# Lab notebook: a 65-residue minibinder on a PepSY domain

The binder covers a surface made of two kinds of structure. One part is a set of strands, where greasy side chains sit among charged ones; the other is a pair of helices rich in arginine, with a short loop beside them. The target is the PepSY domain-containing protein from Methylocystaceae, and the sequence used may be one domain of it.

Target sequence: MARRADPSGGVDCLNGREARRAIAEKRAVTLAQALRTARDAWPGEVIDYRLCTYDGRVAYELTLLADDGRVGRVRVSASDGALLGVR

Starting binder sequence: QETFTFDDKGFPDDDDDDNLYIASIEQDGKTYYLVYRPKKGTAKLYVEDNDKFERVTGNYTFTIR

Modelled complex:
């Protein structure tokens, strides 16, 4: 018998193909929209992103790198592009 | 001269203005981040080692699988 699935930790992230499909099917705002929200809140160059489900809701987690080497992590709602948090 | 291979499953491509690709990979205990804009012809590679980020300079190549 195959190994039983372990309980999830509460965060499920889409791979790149799933993320592109969600955007194409308009289940998520575009990366460009999410970047505009993120850069307004935390100016920097985006170096990574992931699209994940947090408590049943889909959000972008963006990683931005400032000129001085500081890293910001910005969460943006995938449904409407609203800023959810900065850390 | 280093060669980096990025997984096509982690590569976003729907930024119409710049045709932006963002991907990362763990290699040799470090995390590398690619920011690639083929329409503009620019590529930037960053390495994260022990919470320290630096831009990779010099000659390198990359492939997207």
């Amino acid at each position: 018998m195959a190994r039983r699935a372990d309980p999830s930790g509460g965060v499920d992230c889409l791979n790149g193909r799933e993320a592109r499909r969600a955007i194409a099917e308009k289940r998520a705002v575009t990366l460009a929209q999410a970047l505009r929200t993120a850069r307004d809140a935390w100016p920097g160059e985006v170096i990574d992103y992931r699209l994940c489900t947090y408590d049943g809701r889909v959000a972008y987690e963006l990683t931005l790198l400032a000129d001085d080497g500081r890293v910001g992590r910005v969460r943006v709602s995938a449904s409407d592009g609203a800023l959810l948090g900065v850390r | 001269q280093e060669t980096f291979t990025f997984d096509d499953k982690g590569f976003p491509d729907d930024d119409d203005d710049d045709n932006l690709y963002i991907a990362s990979i763990e290699q040799d205990g470090k995390t590398y981040y690619l920011v690639y804009r083929p329409k503009k012809g620019t590529a930037k590679l960053y390495v994260e080692d022990n919470d320290k980020f630096e831009r990779v300079t010099g000659n390198y190549t990359f492939t997207i699988r």

Every structure and outcome below was computed by a prediction model, not measured, and real binding may differ.

On the target's strands, the binder met Glu45, Val46, Ile47, Asp48, Leu65 and Val71. Binder Tyr46 and Phe53 shared Ile47 and Leu65, and Phe53 also reached Val71. Binder Ile22 lay on Val46 and Asp48, Tyr33 on Ile47 and Asp48, and Val35 on Ile47. Binder Lys44 paired its positive charge with Glu45, which also took a hydrogen bond from or to Tyr46. On the helical side, binder Pro12 rested on Leu31. This design was the first incumbent.

## 1. Gly10 to Asn

The first candidate carried one swap, Gly10 to Asn, in the binder's long loop. Gly10 had only grazed the target's Gly16.

Compared with the incumbent, the swap was predicted to give equivalent binding, and the incumbent stayed. Asn10 now lay against the target's Tyr49. That extra contact probably added little because it formed at the margin of the interface.

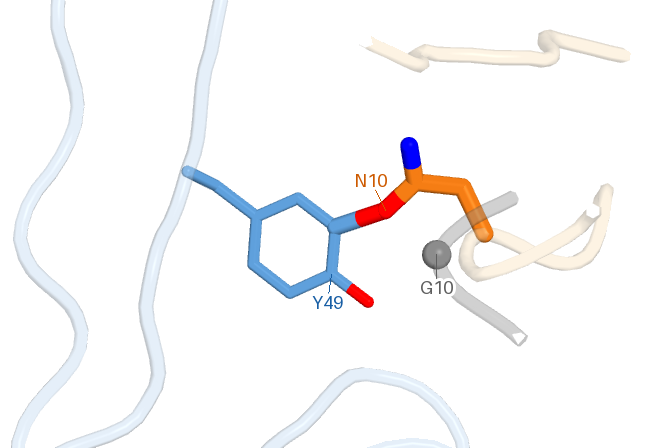
Close-up of the Gly10 to Asn swap, with the old residue in gray, the new one in orange and the target's Tyr49 in blue. Each close-up shows one of several predicted models, with close polar atoms joined by dashes; the discussion ignores those that don't recur across predictions.

## 2. Ser24 to Thr

This candidate changed Ser24 to Thr on the binder's second strand. Ser24 had made only slight contact with the target's Asp48.

The swap was predicted to be neutral for binding, so the incumbent was kept. Thr24 met Asp48 just as lightly. Both side chains are small and carry a hydroxyl, which likely explains why so little changed.

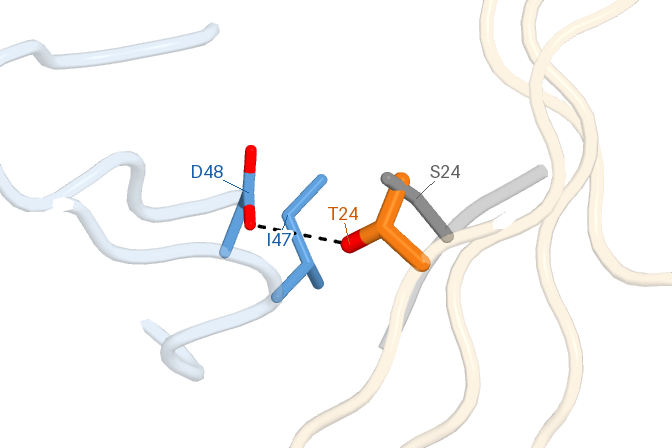
Close-up of the Ser24 to Thr swap near the target's Ile47 and Asp48.

## 3. Asp8 to Asn

Here the swap was Asp8 to Asn, in the same loop as residue 10. Asp8 had come close to the target's Arg20 without a firm contact.

The predicted consequence for complex formation was no real difference, and the incumbent remained. Asn8 held no lasting contact with the target. The swap removed a negative charge near an arginine, but that charge had not been firmly engaged, so there was probably little to lose.

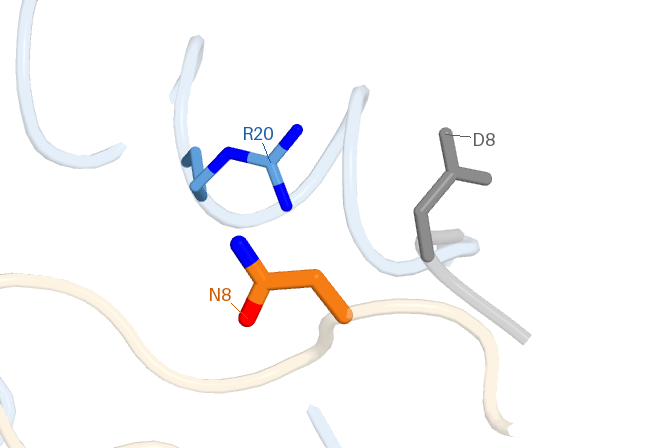
Close-up of the Asp8 to Asn swap beside the target's Arg20.

## 4. Tyr46 to Asn, with Phe53 to Lys

Two swaps were made together, on neighboring strands of the binder. Tyr46 had hydrogen-bonded to the target's Glu45 and covered Ile47 and Leu65. Phe53 had covered Ile47, Leu65 and Val71.

Together they were predicted to give far looser binding than the incumbent, which stayed. The model no longer placed the binder with any certainty, so new contacts could not be read. A likely reason is that two aromatic rings over a greasy patch had given way to a polar and a charged side chain. The pair did not show which swap mattered more.

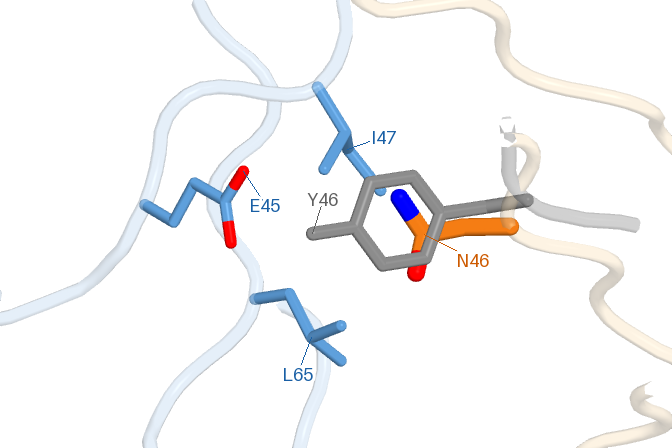
Close-up of the Tyr46 to Asn swap, with the target's Glu45, Ile47 and Leu65.

## 5. Lys9 to Arg, Asp13 to Glu, Ile22 to Val and Val35 to Met

This candidate combined four swaps. Lys9, in the loop, had only brushed the target's Gly16, and Asp13 had no lasting contact. Ile22 had lain on Val46 and Asp48, and Val35 on Ile47.

The set was predicted to hurt binding plainly, and the incumbent was retained. Yet several contacts had appeared. Arg9 formed a salt bridge with Asp48 and lay against Tyr49, with hydrogen bonds there from both its side chain and its backbone. Glu13 met Thr30, and Met35 touched Glu45 as well as Ile47. Val22 kept Asp48 and gained Ile47 and Tyr49, but left Val46. Elsewhere, binder Tyr46 lost its hydrogen bond to Glu45. That loss may have contributed, but the contacts as a whole did not explain the result.

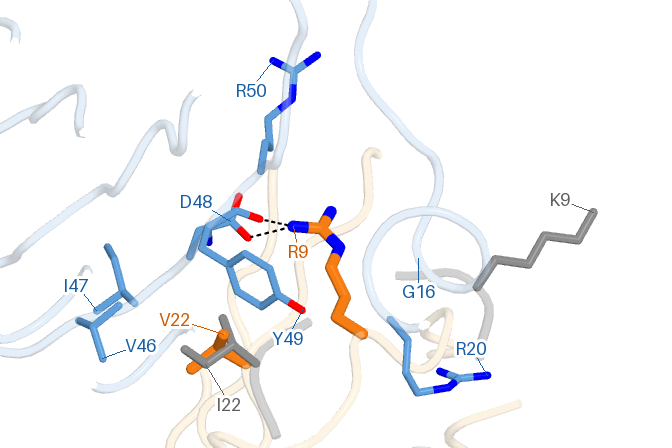
Close-up of the Ile22 to Val and Lys9 to Arg swaps, with target residues including Val46, Ile47, Asp48 and Tyr49.

## 6. Gly10 to Asn, Phe11 to Met, Tyr33 to Gly and Phe53 to Tyr

Four swaps were again made at once. Gly10 and Phe11 had made only light contact, with Gly16 and, for Phe11, Arg20 too. Tyr33, on the third strand, had covered Ile47 and Asp48. Phe53 had covered Ile47, Leu65 and Val71.

Measured against the incumbent, this combination was predicted to bind far more weakly, and it was set aside. The binder's placement was too uncertain for contacts to be read. Glycine at 33 removed a whole aromatic side chain from the interface, which may have hurt, though the set did not isolate it. Gly10 to Asn had been neutral alone.

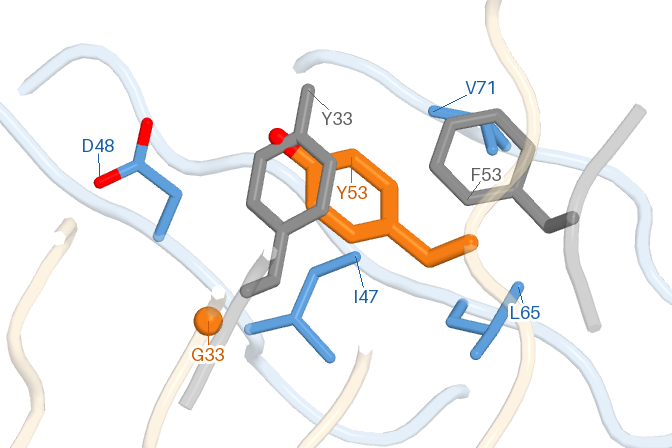
Close-up of the Phe53 to Tyr and Tyr33 to Gly swaps, with the target's Ile47, Asp48, Leu65 and Val71.

## 7. Lys9 to Ala, with Ile22 to Leu

This candidate paired a loop swap with a strand swap. Lys9 had only skimmed Gly16, while Ile22 had sat on Val46 and Asp48.

The pair was predicted to improve complex formation, and this candidate became the new incumbent. Leu22 touched Val46, Ile47, Asp48 and Tyr49, a wider reach than Ile22 had shown. Ala9 came only lightly near Arg20. Elsewhere, binder Asp8 now met Gly16 and Phe11 met Leu31, while Tyr33 let go of Ile47. The broader greasy contact at 22 is a plausible reason, but the two swaps were not separated.

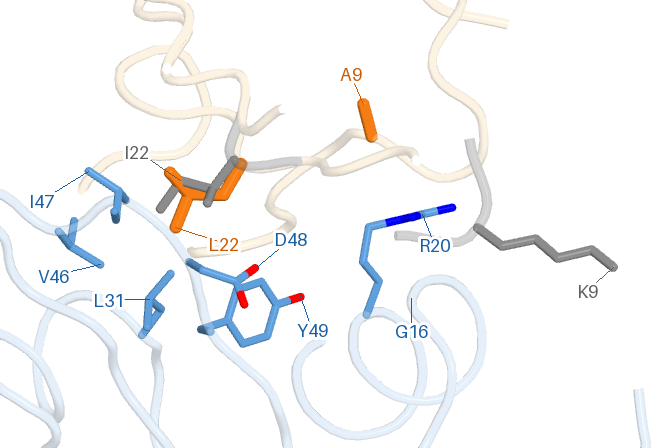
Close-up of the Ile22 to Leu and Lys9 to Ala swaps, with target residues including Gly16, Arg20, Val46, Ile47 and Tyr49.

## 8. Phe11 to Val, with Phe53 to Tyr

Both swaps replaced a phenylalanine. In the incumbent, Phe11 lay on the target's Leu31, and Phe53 on Ile47 and Val71.

Compared with the incumbent, the two swaps were predicted to produce equivalent binding, so nothing was carried forward. Val11 lost Leu31 and only neared Arg20. Tyr53 touched Ile47, Leu65 and Val71 and added a hydrogen bond to Arg73, and binder Tyr33 regained Ile47. Losses in the loop may have offset gains on the strand, though this candidate could not show that.

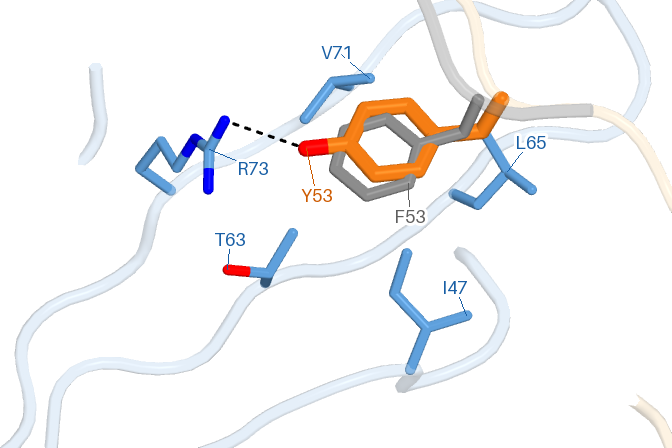
Close-up of the Phe53 to Tyr swap, with the target's Ile47, Thr63, Leu65, Val71 and Arg73.

## 9. Phe11 to Val

The loop swap was then made alone. Phe11 still lay on Leu31 in the incumbent.

The swap was predicted to be neutral for binding, and the incumbent stayed. Val11 rested on Arg20 instead of Leu31. Both side chains are greasy, and one modest contact had replaced another, which probably accounts for the small effect.

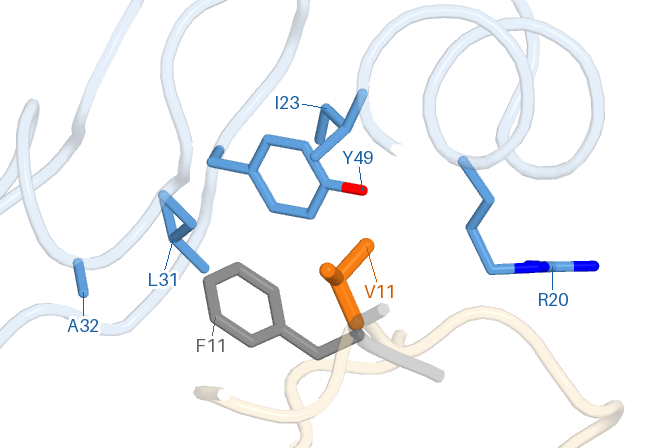
Close-up of the Phe11 to Val swap, with the target's Arg20, Ile23, Leu31, Ala32 and Tyr49.

## 10. Phe53 to Tyr

The strand swap was also made alone. Phe53 had covered Ile47 and Val71.

Its predicted consequence for complex formation was no clear difference, and the incumbent was unchanged. Tyr53 kept both contacts, added Leu65 and hydrogen-bonded to Arg73. The ring was retained and a polar group added, so the swap was well tolerated. Why the extra contacts brought no predicted gain was not evident.

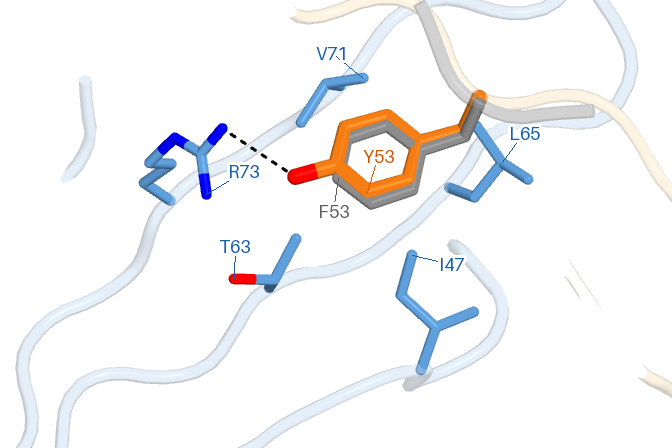
Close-up of the Phe53 to Tyr swap, with the target's Ile47, Thr63, Leu65, Val71 and Arg73.

## 11. Phe11 to Tyr, Leu22 to Tyr, Tyr33 to Arg and Phe53 to Arg

Four interface residues changed together. Phe11 had lain on Leu31, Leu22 on Val46, Ile47, Asp48 and Tyr49, Tyr33 on Asp48, and Phe53 on Ile47 and Val71.

The combination was predicted to be severely harmful to binding, and the incumbent was kept. No reliable placement emerged, so the new side chains had no contacts to report. Arg53 would have put a charge where a ring had met Ile47 and Val71, a likely problem, but the other swaps may have shared in the loss.

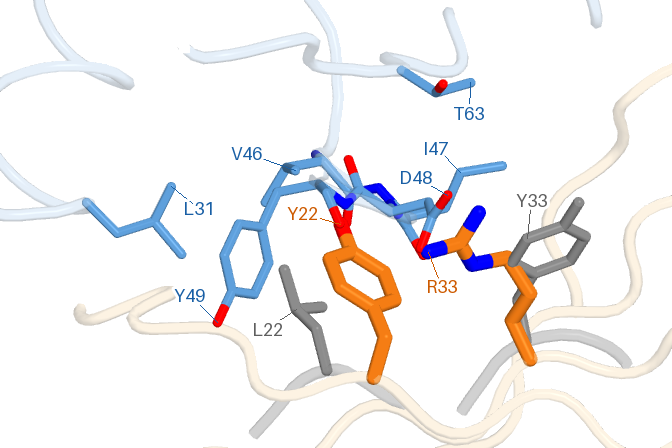
Close-up of the Leu22 to Tyr and Tyr33 to Arg swaps, with target residues including Val46, Ile47, Asp48 and Tyr49.

## 12. Pro12 to Leu, Ser24 to Arg, Tyr33 to His and Phe53 to Tyr

This candidate also held four swaps. In the incumbent, Pro12 touched Arg20, Ser24 came only lightly near Asp48, Tyr33 lay on Asp48, and Phe53 covered Ile47 and Val71.

Against the incumbent, the set was predicted to bind more tightly, and it became the new incumbent. Arg24 formed a salt bridge with Asp48, and its side chain hydrogen-bonded to the backbone of Tyr49, although it also sat near the like-charged Arg50. His33 stayed on Asp48. Tyr53 covered Ile47, Thr63, Leu65 and Val71 and hydrogen-bonded to Arg73. Leu12 had no lasting contact. The new charge pairing at 24 probably helped, but no single swap could claim the gain; Phe53 to Tyr had been neutral alone in the previous incumbent.

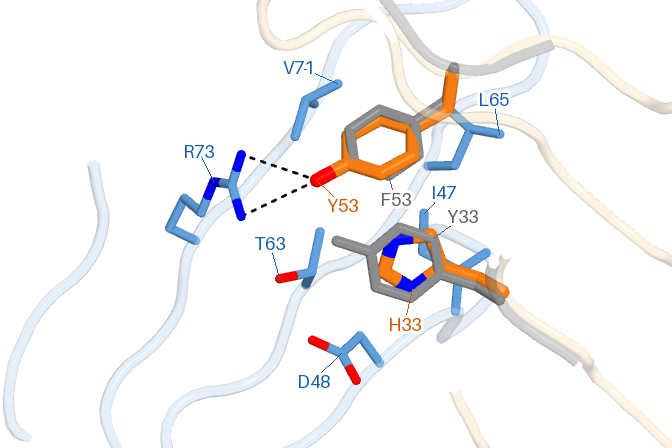
Close-up of the Phe53 to Tyr and Tyr33 to His swaps, with target residues including Ile47, Asp48, Leu65, Val71 and Arg73.

## 13. Leu22 to Thr, with Lys44 to Arg

One swap touched the greasy contact at 22, the other the charged one at 44. Leu22 now covered Val46, Ile47 and Tyr49, and Lys44 held its salt bridge with Glu45.

The pair was predicted to loosen binding plainly, so the incumbent remained. Thr22 only grazed Asp48 and Tyr49, whereas Arg44 preserved the salt bridge. Binder Phe11 gained Arg20, and Arg24 lost its hydrogen bond to the backbone of Tyr49. The smaller, more polar Thr22 is the likelier cause, though the pair did not prove it.

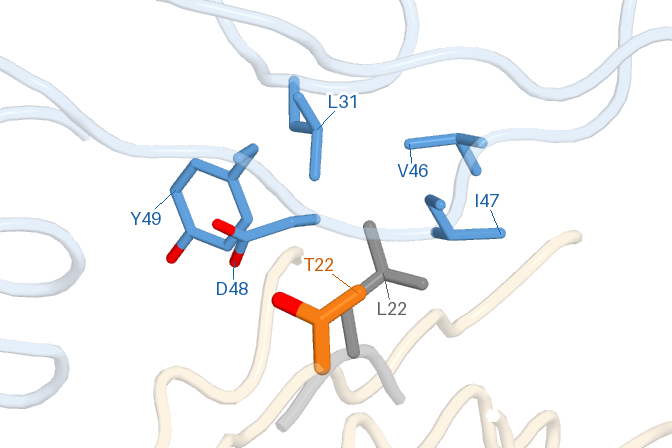
Close-up of the Leu22 to Thr swap, with the target's Leu31, Val46, Ile47, Asp48 and Tyr49.

## 14. Asp13 to Glu

This single swap lay in the acidic loop. Asp13 had no lasting contact with the target.

It was predicted to be neutral for binding, and the incumbent held. Glu13 also lacked a lasting contact, while binder Leu12 gained Ala32. The negative charge was unchanged, which fits the lack of effect.

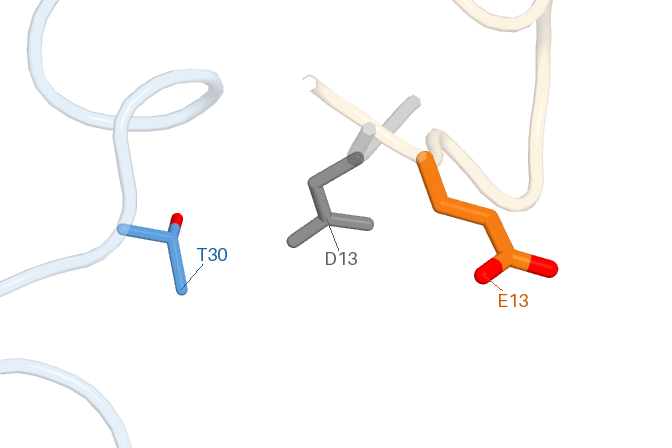
Close-up of the Asp13 to Glu swap, with the target's Thr30.

## 15. Tyr46 to Lys

Position 46 was changed alone. Tyr46 had hydrogen-bonded to Glu45 and covered Ile47 and Leu65.

The swap was predicted to weaken complex formation severely, and the incumbent stayed. The model could not settle on a placement. Lysine could in principle have paired with Glu45, but it lacks the ring that had covered Ile47 and Leu65, and that was probably the larger loss.

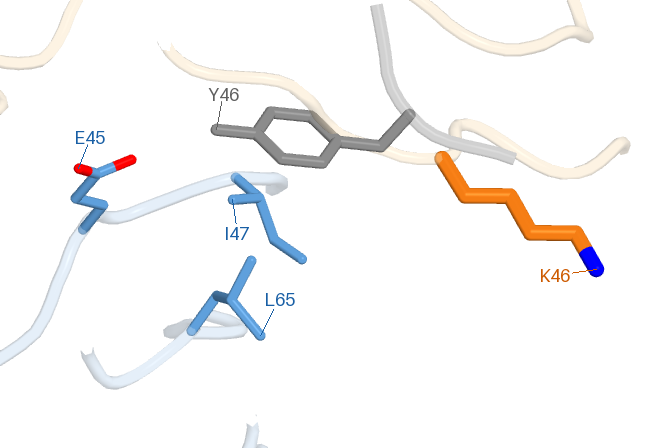
Close-up of the Tyr46 to Lys swap, with the target's Glu45, Ile47 and Leu65.

## 16. Asp15 to Glu, with Leu22 to Gln

Asp15, in the loop, had come only lightly near Ala32 and Arg39. Leu22 had covered Val46, Ile47 and Tyr49.

When compared with the incumbent, the two swaps were predicted to give plainly looser binding, and they were not kept. Glu15 had no lasting contact. Gln22 touched Ile47 and Asp48, and its side chain hydrogen-bonded to the backbone of Ile47. Binder Asp8 gained a salt bridge with Arg17 and a hydrogen bond from its own backbone to Arg20. The new polar contacts apparently did not make up for the greasy cover lost at 22, although Asp15 to Glu was not tested apart.

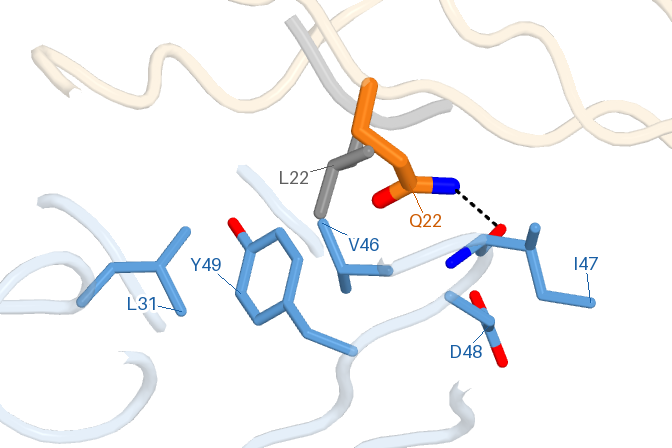
Close-up of the Leu22 to Gln swap, with the target's Leu31, Val46, Ile47, Asp48 and Tyr49.

## 17. Asp15 to Ser

Position 15 was changed alone. Asp15 had made only slight contact with Ala32 and Arg39.

The expected effect on binding was negligible, and the incumbent was retained. Ser15 had no lasting contact, and binder Leu12 gained Ala32. One acid fewer probably mattered little because this one had been loosely engaged.

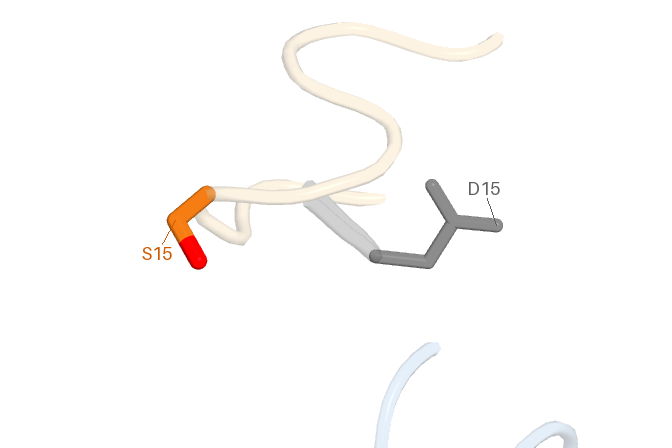
Close-up of the Asp15 to Ser swap, where no target residue was close enough to be drawn.

## 18. Tyr46 to Ser

Tyr46 was replaced again, this time by a small polar residue. Its hydrogen bond to Glu45 and its cover over Ile47 and Leu65 were still in place in the incumbent.

The swap was predicted to hurt binding badly, and the incumbent stayed. The binder's placement was again unreliable. Serine keeps a hydroxyl but has no ring, which suggests that tyrosine's bulk and greasy face were needed here.

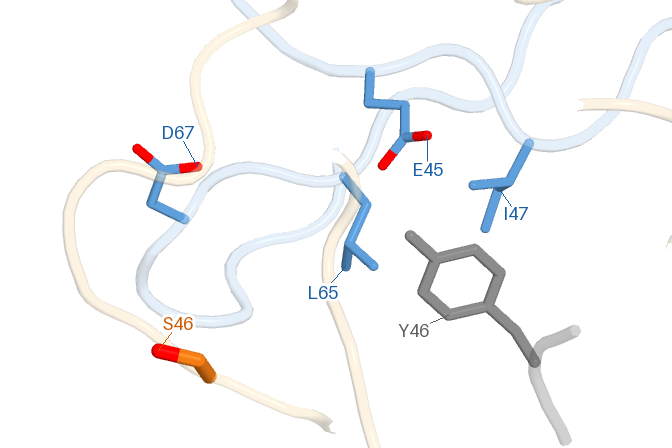
Close-up of the Tyr46 to Ser swap, with the target's Glu45, Ile47, Leu65 and Asp67.

## 19. Tyr21 to Leu

This swap was on the second strand, at a residue that did not hold the target. Tyr21 had no lasting contact with it.

The candidate was predicted to bind more tightly than the incumbent and replaced it. Leu21 did not hold the target either. The changes lay elsewhere: the side chain of binder Asp8 hydrogen-bonded to the backbone of Arg17, and binder Leu12 reached Arg20 and Ile23. The effect was therefore presumably indirect, and the contacts did not show how it arose.

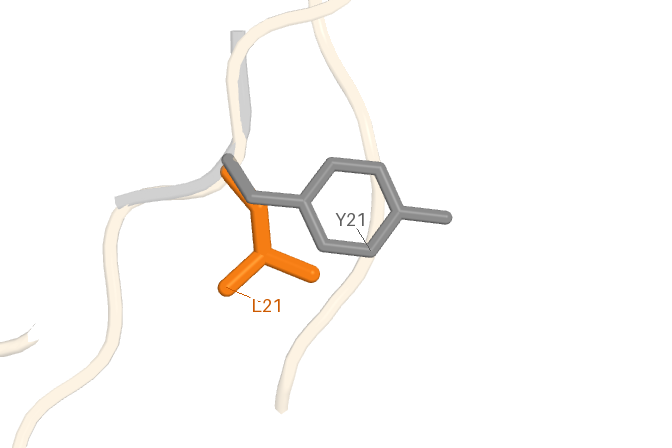
Close-up of the Tyr21 to Leu swap, where no target residue was close enough to be drawn.

## The final design

The candidate with Tyr21 to Leu was the overall best, and was predicted to bind far better than the starting design. It differed from the start by Lys9 to Ala, Pro12 to Leu, Tyr21 to Leu, Ile22 to Leu, Ser24 to Arg, Tyr33 to His and Phe53 to Tyr.

Final binder sequence: QETFTFDDAGFLDDDDDDNLLLARIEQDGKTYHLVYRPKKGTAKLYVEDNDKYERVTGNYTFTIR

Its interface was modelled with confidence. Besides the strand contacts already described, Leu12 now met Arg20, Ile23, Leu31 and Tyr49. Several binder acids faced target arginines: Asp8 with Arg20, Asp14 with Arg39, Asp15 with Arg36 and Asp51 with Arg73.

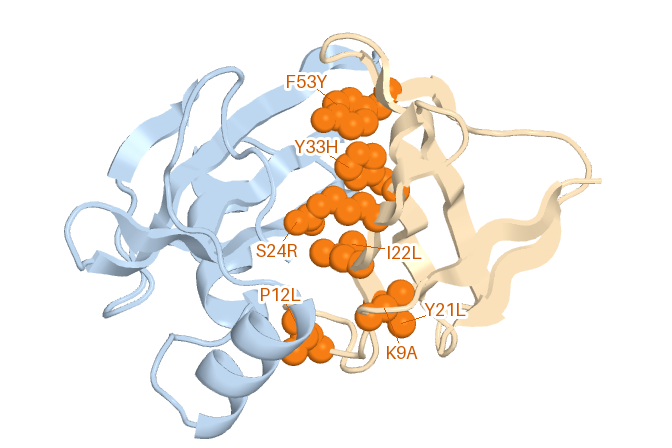
The whole final complex, with the target in pale blue, the binder in pale orange, and the side chains that differ from the start as orange spheres.

## What this target wants from a binder

The predictions favor an aromatic anchor over the target's Ile47 and Leu65. Binder position 46 was the clearest case: tyrosine was needed there, since lysine and serine each cost the confident placement on their own. At position 53, phenylalanine and tyrosine were both accepted. Lysine and arginine there appeared only in combinations that failed badly, so a charge is best avoided, with some doubt.

Position 22 favored leucine, which covered Val46, Ile47 and Tyr49. Valine, threonine, glutamine and tyrosine all appeared in weaker candidates, but always alongside other swaps. A polar hydrogen bond there did not appear to replace greasy contact.

The target's acids called for positive partners. Lysine at 44 paired with Glu45, and arginine kept that pairing. Arginine at 24 paired with Asp48 in a set predicted to do better, whereas threonine there changed nothing. At 33, histidine came with that same set, while glycine and arginine came only with failures.

The loop facing the arginine-rich helices suited acidic residues, but it was forgiving: single swaps at 8, 13 and 15 were neutral, as were those at 10 and 11. Leucine at 12 made broad contact in the final design. Finally, position 21 showed that a residue away from the target can still matter, as leucine there brought a predicted gain by itself.